The target was an anti-sigma factor antagonist from Brumimicrobium.

Target sequence: MSFSTQLEIQSSICILFFSGTILTKEKVDETLAIVDHELENGQKKFIIDLKELKQINSSGLNLILRIFTHIRNKGGELFLINANKTVSELFKISKLNTVFNISADKQAAINQLNAPEA

Starting nanobody, numbered sequentially along the chain: DVQLVESGGGLVHPGGSLRLSCAASGRTSSIFAVGWFRQAPGKDREFVAAIWWNVSLGYYADSVQGRFTISRDNDKNSVYLQMNSLKPEDTAVYYCAALVRVGDLDDPDEYDYWGRGTQVTVSS

Predicted starting complex, target first:
């Protein structure tokens, strides 16, 4: 199955919906182009919705890592939501849970993205 | 600091196999990932494969997918690159590199520590 990314913008938050399990260079480039375009337009708040992923392979994990670094380098924030137990455990083992902001659902991530800075 | 030593390069006929080793020492607990890069004469360094240090999860360039396998020996702080079905275009110096922070696995500029390289030549 081909990997795909759908973008929705909700109240100045960019929500990327991931689906599929197999990545091609074309799909990776397309996804990064979507993120970079929104960063160039001044967007700083991002959510990746993992609901439609049952598992994640190395290509998918690296794409999330690349998205994270692009957003971080522009001063933005990224939350991951709806990861299942298998995917969440992989984040823990790889120690990416110490780097990524992971929330249980969309509303929690929105609340944290909109929270005042300390 | 992390030190990396590559070995296992050599001359092989097309279709042959080689196994490269990368021995890591020093502050290996700081390693996030180890990558293999290659550089042919007159060309830029090219990403080949990488492995997350804490999981057995390999990530590959399209040009080597299905032919190369990256793995890690839990007991020896060593990373291996098994290269099968070798082609003349795989001829290059192969470098092992360590990434000690979260970063893009394909980007050589993200890697802080590099080995000296090992030559792989695929020729008749």
């Amino acid at each position: 199955m081909s990997f795909s990314t759908q973008l929705e913008i909700q109240s100045s938050i960019c929500i990327l919906f991931f689906s599929g399990t197999i990545l091609t260079k074309e799909k990776v480039d397309e996804t990064l182009a979507i993120v970079d375009h929104e960063l160039e337009n001044g967007q700083k708040k991002f959510i990746i919705d993992l609901k439609e992923l049952k598992q994640i392979n190395s290509s998918g994990l690296n794409l999330i890592l690349r998205i994270f670094t692009h957003i971080r380098n522009k001063g933005g924030e990224l939350f991951l939501i709806n990861a299942n137990k298998t995917v969440s455990e992989l984040f823990k083992i790889s120690k990416l849970n110490t780097v990524f902001n992971i929330s249980a659902d969309k509303q929690a991530a929105i609340n944290q993205l909109n929270a005042p800075e300390a | 600091d992390v030190q990396l030593v590559e070995s296992g390069g050599g001359l092989v006929h097309p279709g042959g196999s080689l196994r490269l080793s990368c021995a890591a020492s020093g502050r290996t607990s700081s390693i996030f990932a180890v990558g293999w890069f290659r550089q042919a004469p007159g060309k830029d360094r090219e990403f080949v494969a990488a492995i997350w240090w804490n999981v057995s999860l390999g990530y590959y360039a399209d040009s080597v997918q299905g032919r190369f396998t990256i793995s890690r020996d839990n007991d020896k702080n060593s990373v291996y690159l098994q290269m099968n079905s070798l082609k003349p275009e795989d001829t290059a110096v192969y470098y092992c590199a360590a990434l000690v922070r979260v970063g893009d696995l394909d980007d050589p500029d993200e890697y802080d520590y590099w080995g000296r390289g090992t030559q792989v030549t695929v020729s008749s």

All structures and binding effects described here were computed, not measured.

## Design 1

For the p.Trp52Gln and p.Tyr59Trp variant, predicted binding was worse. In the starting binder, these CDR2 residues had covered a helical patch of the target: Trp52 against Ser58 and Leu61, and Tyr59 against Ser58, Ser59 and Asn62, with a hydrogen bond to Asn62. The variant could not be placed reliably, so the starting binder remained the template.

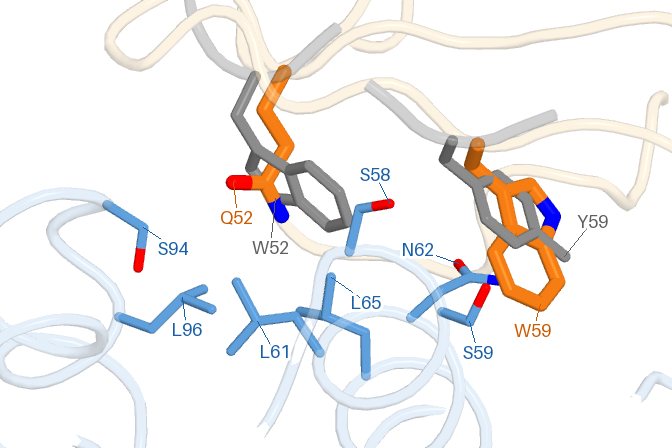
Swaps p.Trp52Gln and p.Tyr59Trp near target Ser58, Leu61 and Asn62, with old side chains gray, new ones orange and target residues blue. Dashes in these pictures mark polar contacts in a single prediction; only those that persist from model to model count as bonds in the text.

## Design 2

The binder was changed by p.Val55Pro in CDR2, and predicted binding was impaired. Val55 had rested on target Ile93 and Ser94. Proline restricts the backbone and may not have suited the loop in this template, but no dependable pose emerged to show this. The swap was dropped.

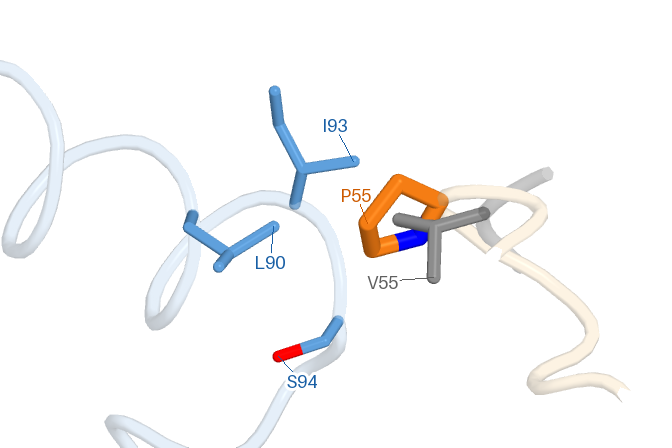
Swap p.Val55Pro beside target Leu90, Ile93 and Ser94.

## Design 3

In CDR3, p.Val102Phe appeared detrimental to predicted binding. Val102 had nestled against the target's hydrophobic Phe68, Leu96 and Val99. An aromatic ring may have been too large there, although the variant's placement was too uncertain to tell. Valine stayed.

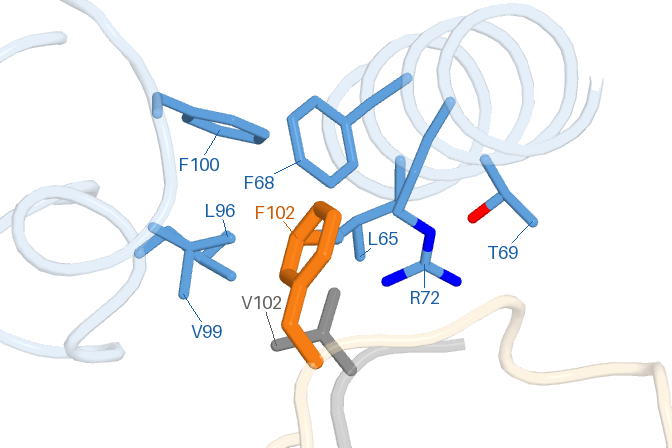
Swap p.Val102Phe near target Phe68, Leu96 and Val99.

## Design 4

When p.Tyr59Leu and p.Asp106Asn went into the binder, predicted affinity rose. Leu59 covered target Ser58, Ser59 and Asn62 as tyrosine had, without its hydrogen bond. In CDR3, Asn106 gave up aspartate's salt bridge to target Arg66 and only grazed Asn62, while binder Asp104 gained a hydrogen bond to Asn62. The loops may have fitted better around that target residue, though neither swap could be credited alone. This became the template.

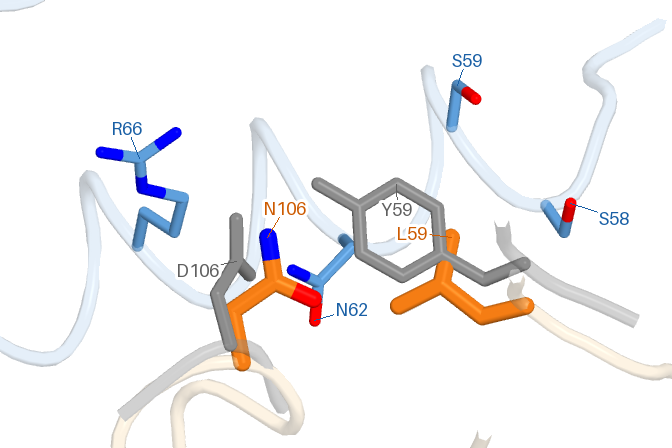
Swaps p.Tyr59Leu and p.Asp106Asn near target Ser58, Ser59, Asn62 and Arg66.

## Design 5

With p.Leu59Phe, the binder was predicted to bind less tightly. Phenylalanine touched the same three target residues, but binder Trp52 lost target Ser58, and binder Asp104 and Leu105 lost their hydrogen bonds to target Asn62. The larger, stiffer ring probably displaced its neighbours. Leucine was retained.

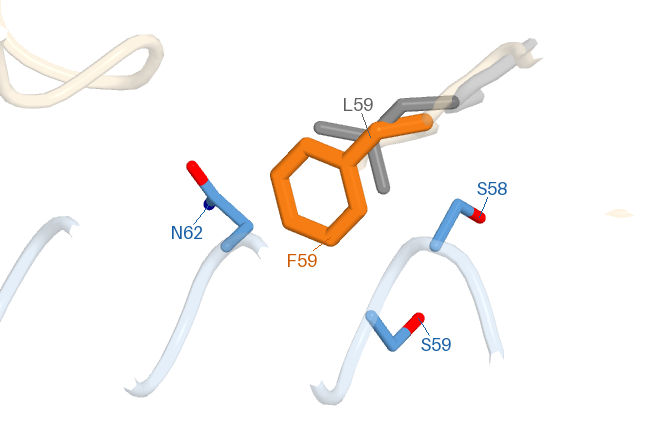
Swap p.Leu59Phe against target Ser58, Ser59 and Asn62.

## Design 6

For the p.Phe32Leu and p.Asn54Leu variant, the modelled interface bound worse. In CDR1, Phe32 had lain on target Leu65 and Leu96, whereas the shorter leucine made no lasting contact. In CDR2, Leu54 leaned on target Lys95, which asparagine had only brushed.

Binder Trp52 gained target Leu96 and binder Val102 gained Leu65, but the Trp52 contact with Ser58 and the Asp104 bond to Asn62 disappeared. Losing the ring's hydrophobic cover was a plausible cause. Neither swap was kept.

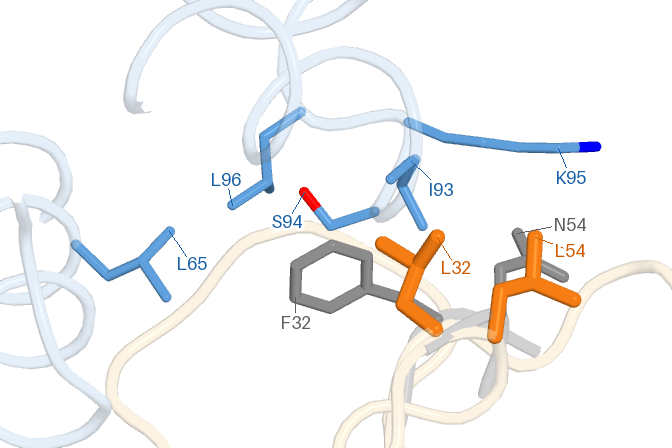
Swaps p.Phe32Leu and p.Asn54Leu near target Leu65, Lys95 and Leu96.

## Design 7

The binder was changed by p.Ser29Gly and p.Gly103Trp, and predicted binding suffered. CDR1 residue 29 lost its faint contact with target Lys95. In CDR3, Gly103 had skimmed target Asn62, Leu65 and Thr69, but Trp103 grazed Ile93 and Ser94 in a different pose, suggesting that its bulk fitted the original arrangement poorly. The template stood.

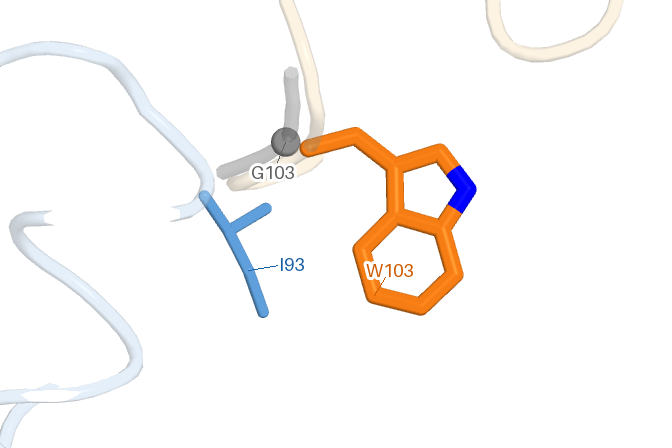
Swap p.Gly103Trp near target Ile93, with the old binder overlaid on the new pose.

## Design 8

Together, p.Trp52Phe and p.Val102Pro appeared beneficial to predicted binding. Phe52 kept tryptophan's contacts with target Leu61 and Leu65 but not Ser58, and Pro102 sat on target Leu96 and Val99 as valine had. Binder Asp104 lost its hydrogen bond to target Asn62. These contacts did not explain the gain, though proline may have stiffened CDR3 in a useful shape. Both swaps entered the template.

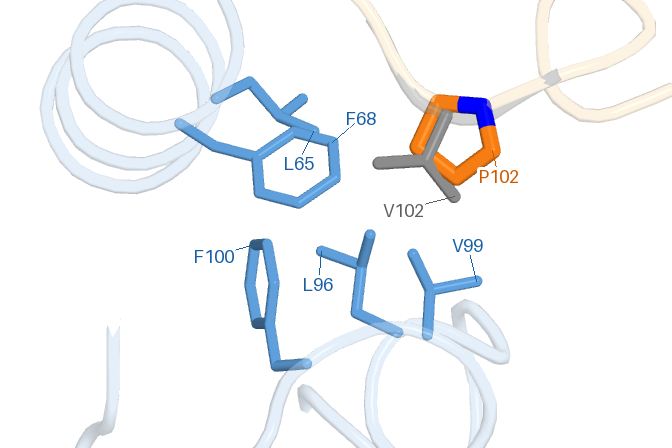
Swap p.Val102Pro beside target Leu65, Phe68, Leu96 and Val99.

## Design 9

When p.Leu59Gly went into the binder, predicted affinity fell sharply. Leucine had spanned target Ser58, Ser59 and Asn62, while glycine scarcely reached Ser58. Binder Leu105 gained a contact with target Asn62, but this apparently could not replace the missing side chain. Leucine stayed.

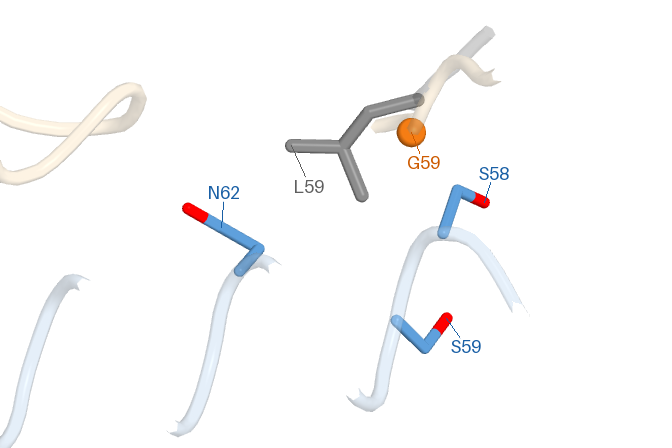
Swap p.Leu59Gly opposite target Ser58, Ser59 and Asn62.

## Design 10

With p.Leu59Pro and p.Pro102Val, the binder was predicted to bind far less tightly. Pro59 retained only target Asn62, and binder Leu105 lost its backbone hydrogen bond to that residue. Val102 added target Leu65, Phe68 and a backbone bond to Arg72 to its Leu96 and Val99 contacts. Disruption around position 59 may have outweighed these additions, but the two effects were not separated. Both swaps were discarded.

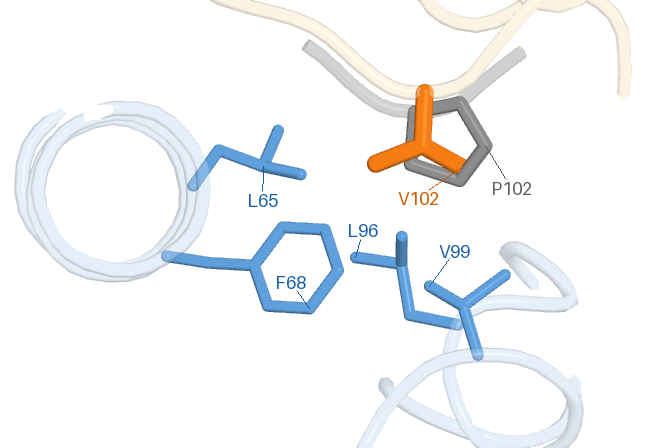
Swap p.Pro102Val against target Leu65, Phe68, Leu96 and Val99.

## Design 11

For the p.Asn54Asp variant, the modelled interface bound better. Asparagine had made only glancing contact with target Ile93 and Lys95. Aspartate, similar in size but negatively charged, settled against Lys95 and formed a salt bridge, the likely source of the gain. It joined the template.

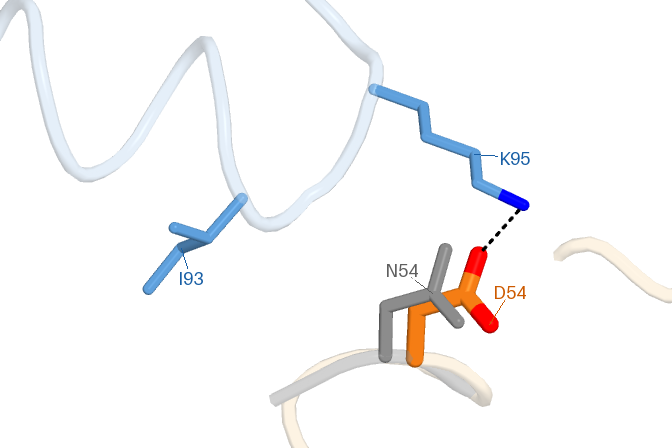
Swap p.Asn54Asp near target Ile93 and Lys95.

## Design 12

The binder was changed by p.Leu57Ile and p.Gly103Pro, and predicted binding was severely impaired. Leu57 in CDR2 had lightly touched target Ser58, Leu61 and Leu90, and Gly103 had done likewise at Asn62, Leu65 and Thr69. No credible complex emerged. Both replacements restrict backbone shape, so either could have distorted its loop. The template was unchanged.

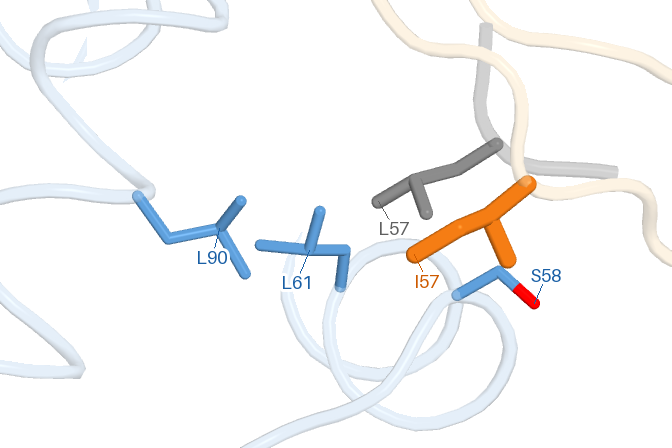
Swap p.Leu57Ile near target Ser58, Leu61 and Leu90, with the variant overlaid on the earlier pose.

## Design 13

The pair p.Val55Pro and p.Leu99Gln appeared highly beneficial to predicted binding. Pro55 kept valine's contacts with target Ile93 and Ser94 and added Leu90. CDR3 residue 99 had no persistent target contact before or after, yet binder Leu105, Asn106 and Glu110 now met target Asn62, Arg66 and Thr69, respectively. Binder Asp54 lost its contact and salt bridge with target Lys95, and binder Leu59 lost target Ser59.

Proline alone had fared worse in design 2, so any benefit probably depended on Gln99 or the swaps adopted since. This became the template.

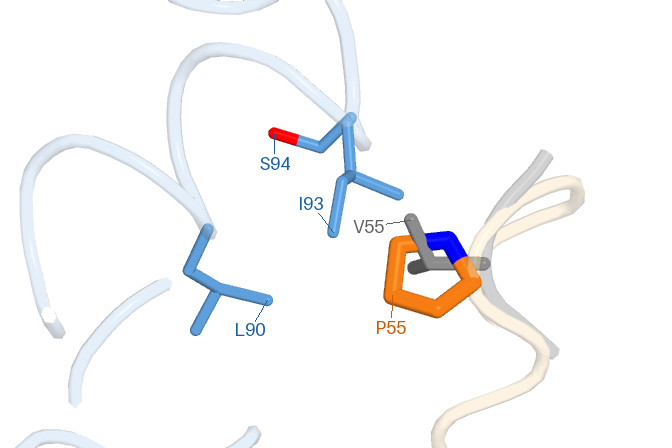
Swap p.Val55Pro against target Leu90, Ile93 and Ser94.

## Design 14

When p.Phe52Ile and p.Asp54Asn went into the binder, predicted affinity roughly held. Ile52 kept target Leu61 but lost Ser58 and Leu65, and binder Leu105 picked up Leu65, perhaps compensating. Residue 54 only brushed target Ile93 and Ser94 either way, with no salt bridge left to lose. Binder Pro55, Asp62 and Asn106 lost target Ser94, Lys25 and Arg66, respectively. The template was retained.

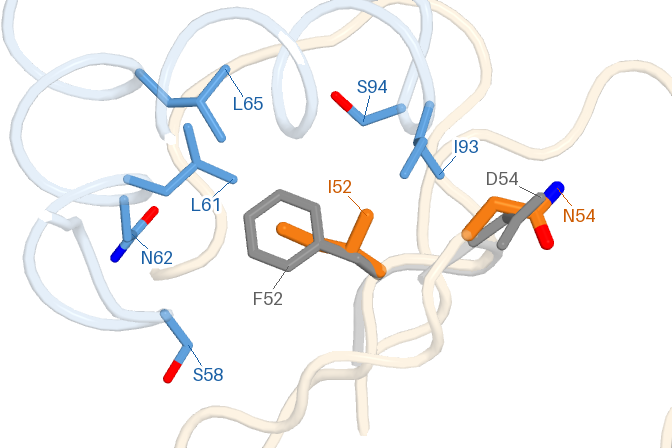
Swaps p.Phe52Ile and p.Asp54Asn near target Leu61, Leu65, Ile93 and Ser94.

## Design 15

With p.Gly58Asn and p.Leu105Thr, the binder was predicted to bind much less tightly. CDR2 residue 58 kept its backbone hydrogen bond to target Ser58. Thr105 kept the backbone bond to target Asn62 but traded leucine's packing for another hydrogen bond. Binder Leu59 gained target Ser58, while binder Asn106 lost Arg66. Reduced nonpolar cover or strain from replacing glycine could have been responsible. Neither swap was kept.

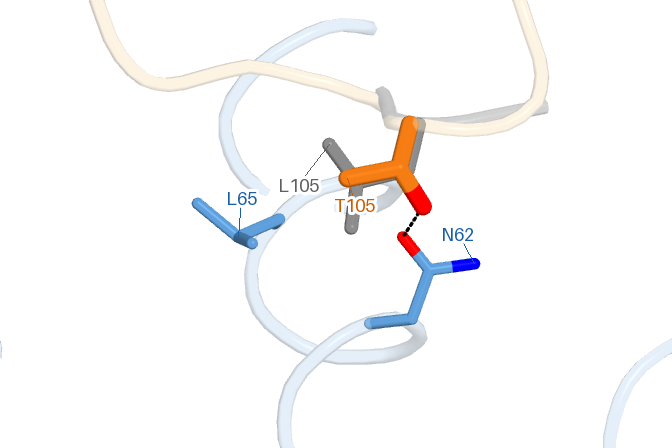
Swap p.Leu105Thr beside target Asn62 and Leu65.

## Design 16

For the p.Gly103Trp variant, the modelled interface bound far worse. Tryptophan pressed on target Thr69, which glycine had only skimmed, but binder Pro55, Asn106 and Glu110 lost target Leu90, Arg66 and Thr69, respectively. The large ring seemed to push the binder out of its close fit. Glycine stayed.

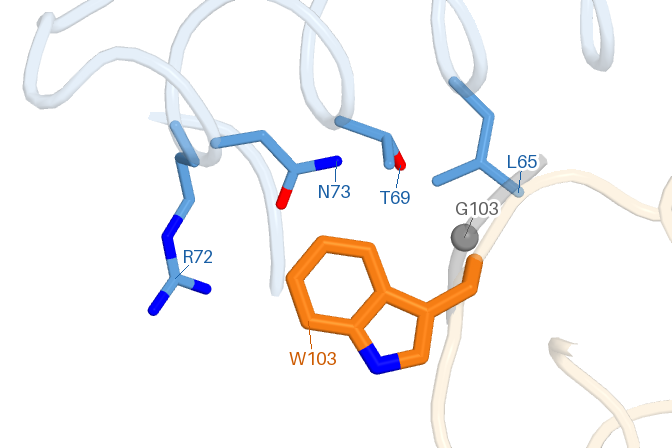
Swap p.Gly103Trp near target Leu65, Thr69, Arg72 and Asn73.

## What the predictions favored

Design 13 was the best overall, with a confidently modelled interface and far better predicted binding than the start. It carried p.Trp52Phe, p.Asn54Asp, p.Val55Pro, p.Tyr59Leu, p.Leu99Gln, p.Val102Pro and p.Asp106Asn.

Final sequence: DVQLVESGGGLVHPGGSLRLSCAASGRTSSIFAVGWFRQAPGKDREFVAAIFWDPSLGLYADSVQGRFTISRDNDKNSVYLQMNSLKPEDTAVYYCAAQVRPGDLNDPDEYDYWGRGTQVTVSS

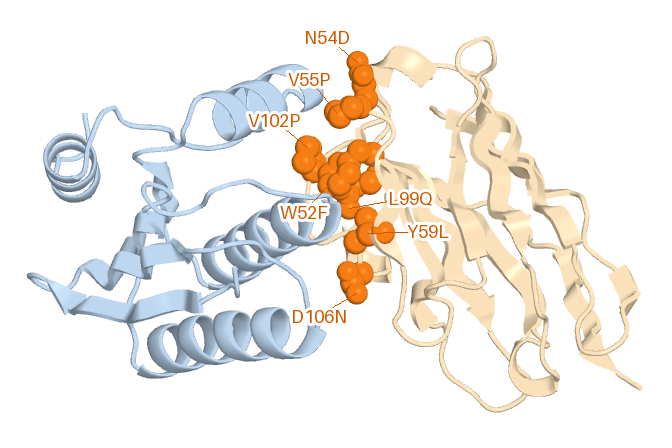
The final complex, with the target pale blue, the binder pale orange and side chains that differ from the start as orange spheres.

The predictions favored moderately sized nonpolar side chains on the target's hydrophobic surface. Binder Phe32 covered Leu65 and Leu96, Phe52 covered Leu61 and Leu65, Pro55 met Leu90 and Ile93, and Pro102 met Val99. Position 52 also tolerated isoleucine, alongside Asn54.

Target Asn62 was a polar anchor, flanked by binder Leu59 and Leu105 and hydrogen bonded to the Leu105 backbone and Asn106. The binder's Gly58 backbone bonded to target Ser58. Acidic side chains suited the target's basic residues: binder Asp104 paired with Arg66 and Glu110 with Arg72, although binder Arg101 left a like charge near Arg72. Binder Asp54 helped while it reached target Lys95.

The predictions argued against phenylalanine at binder position 102, a ring or glycine at 59, and tryptophan at 103, where glycine was never bettered. Designs that replaced binder Phe32, Leu57, Gly58 or Leu105 also fared worse, though each carried a second swap.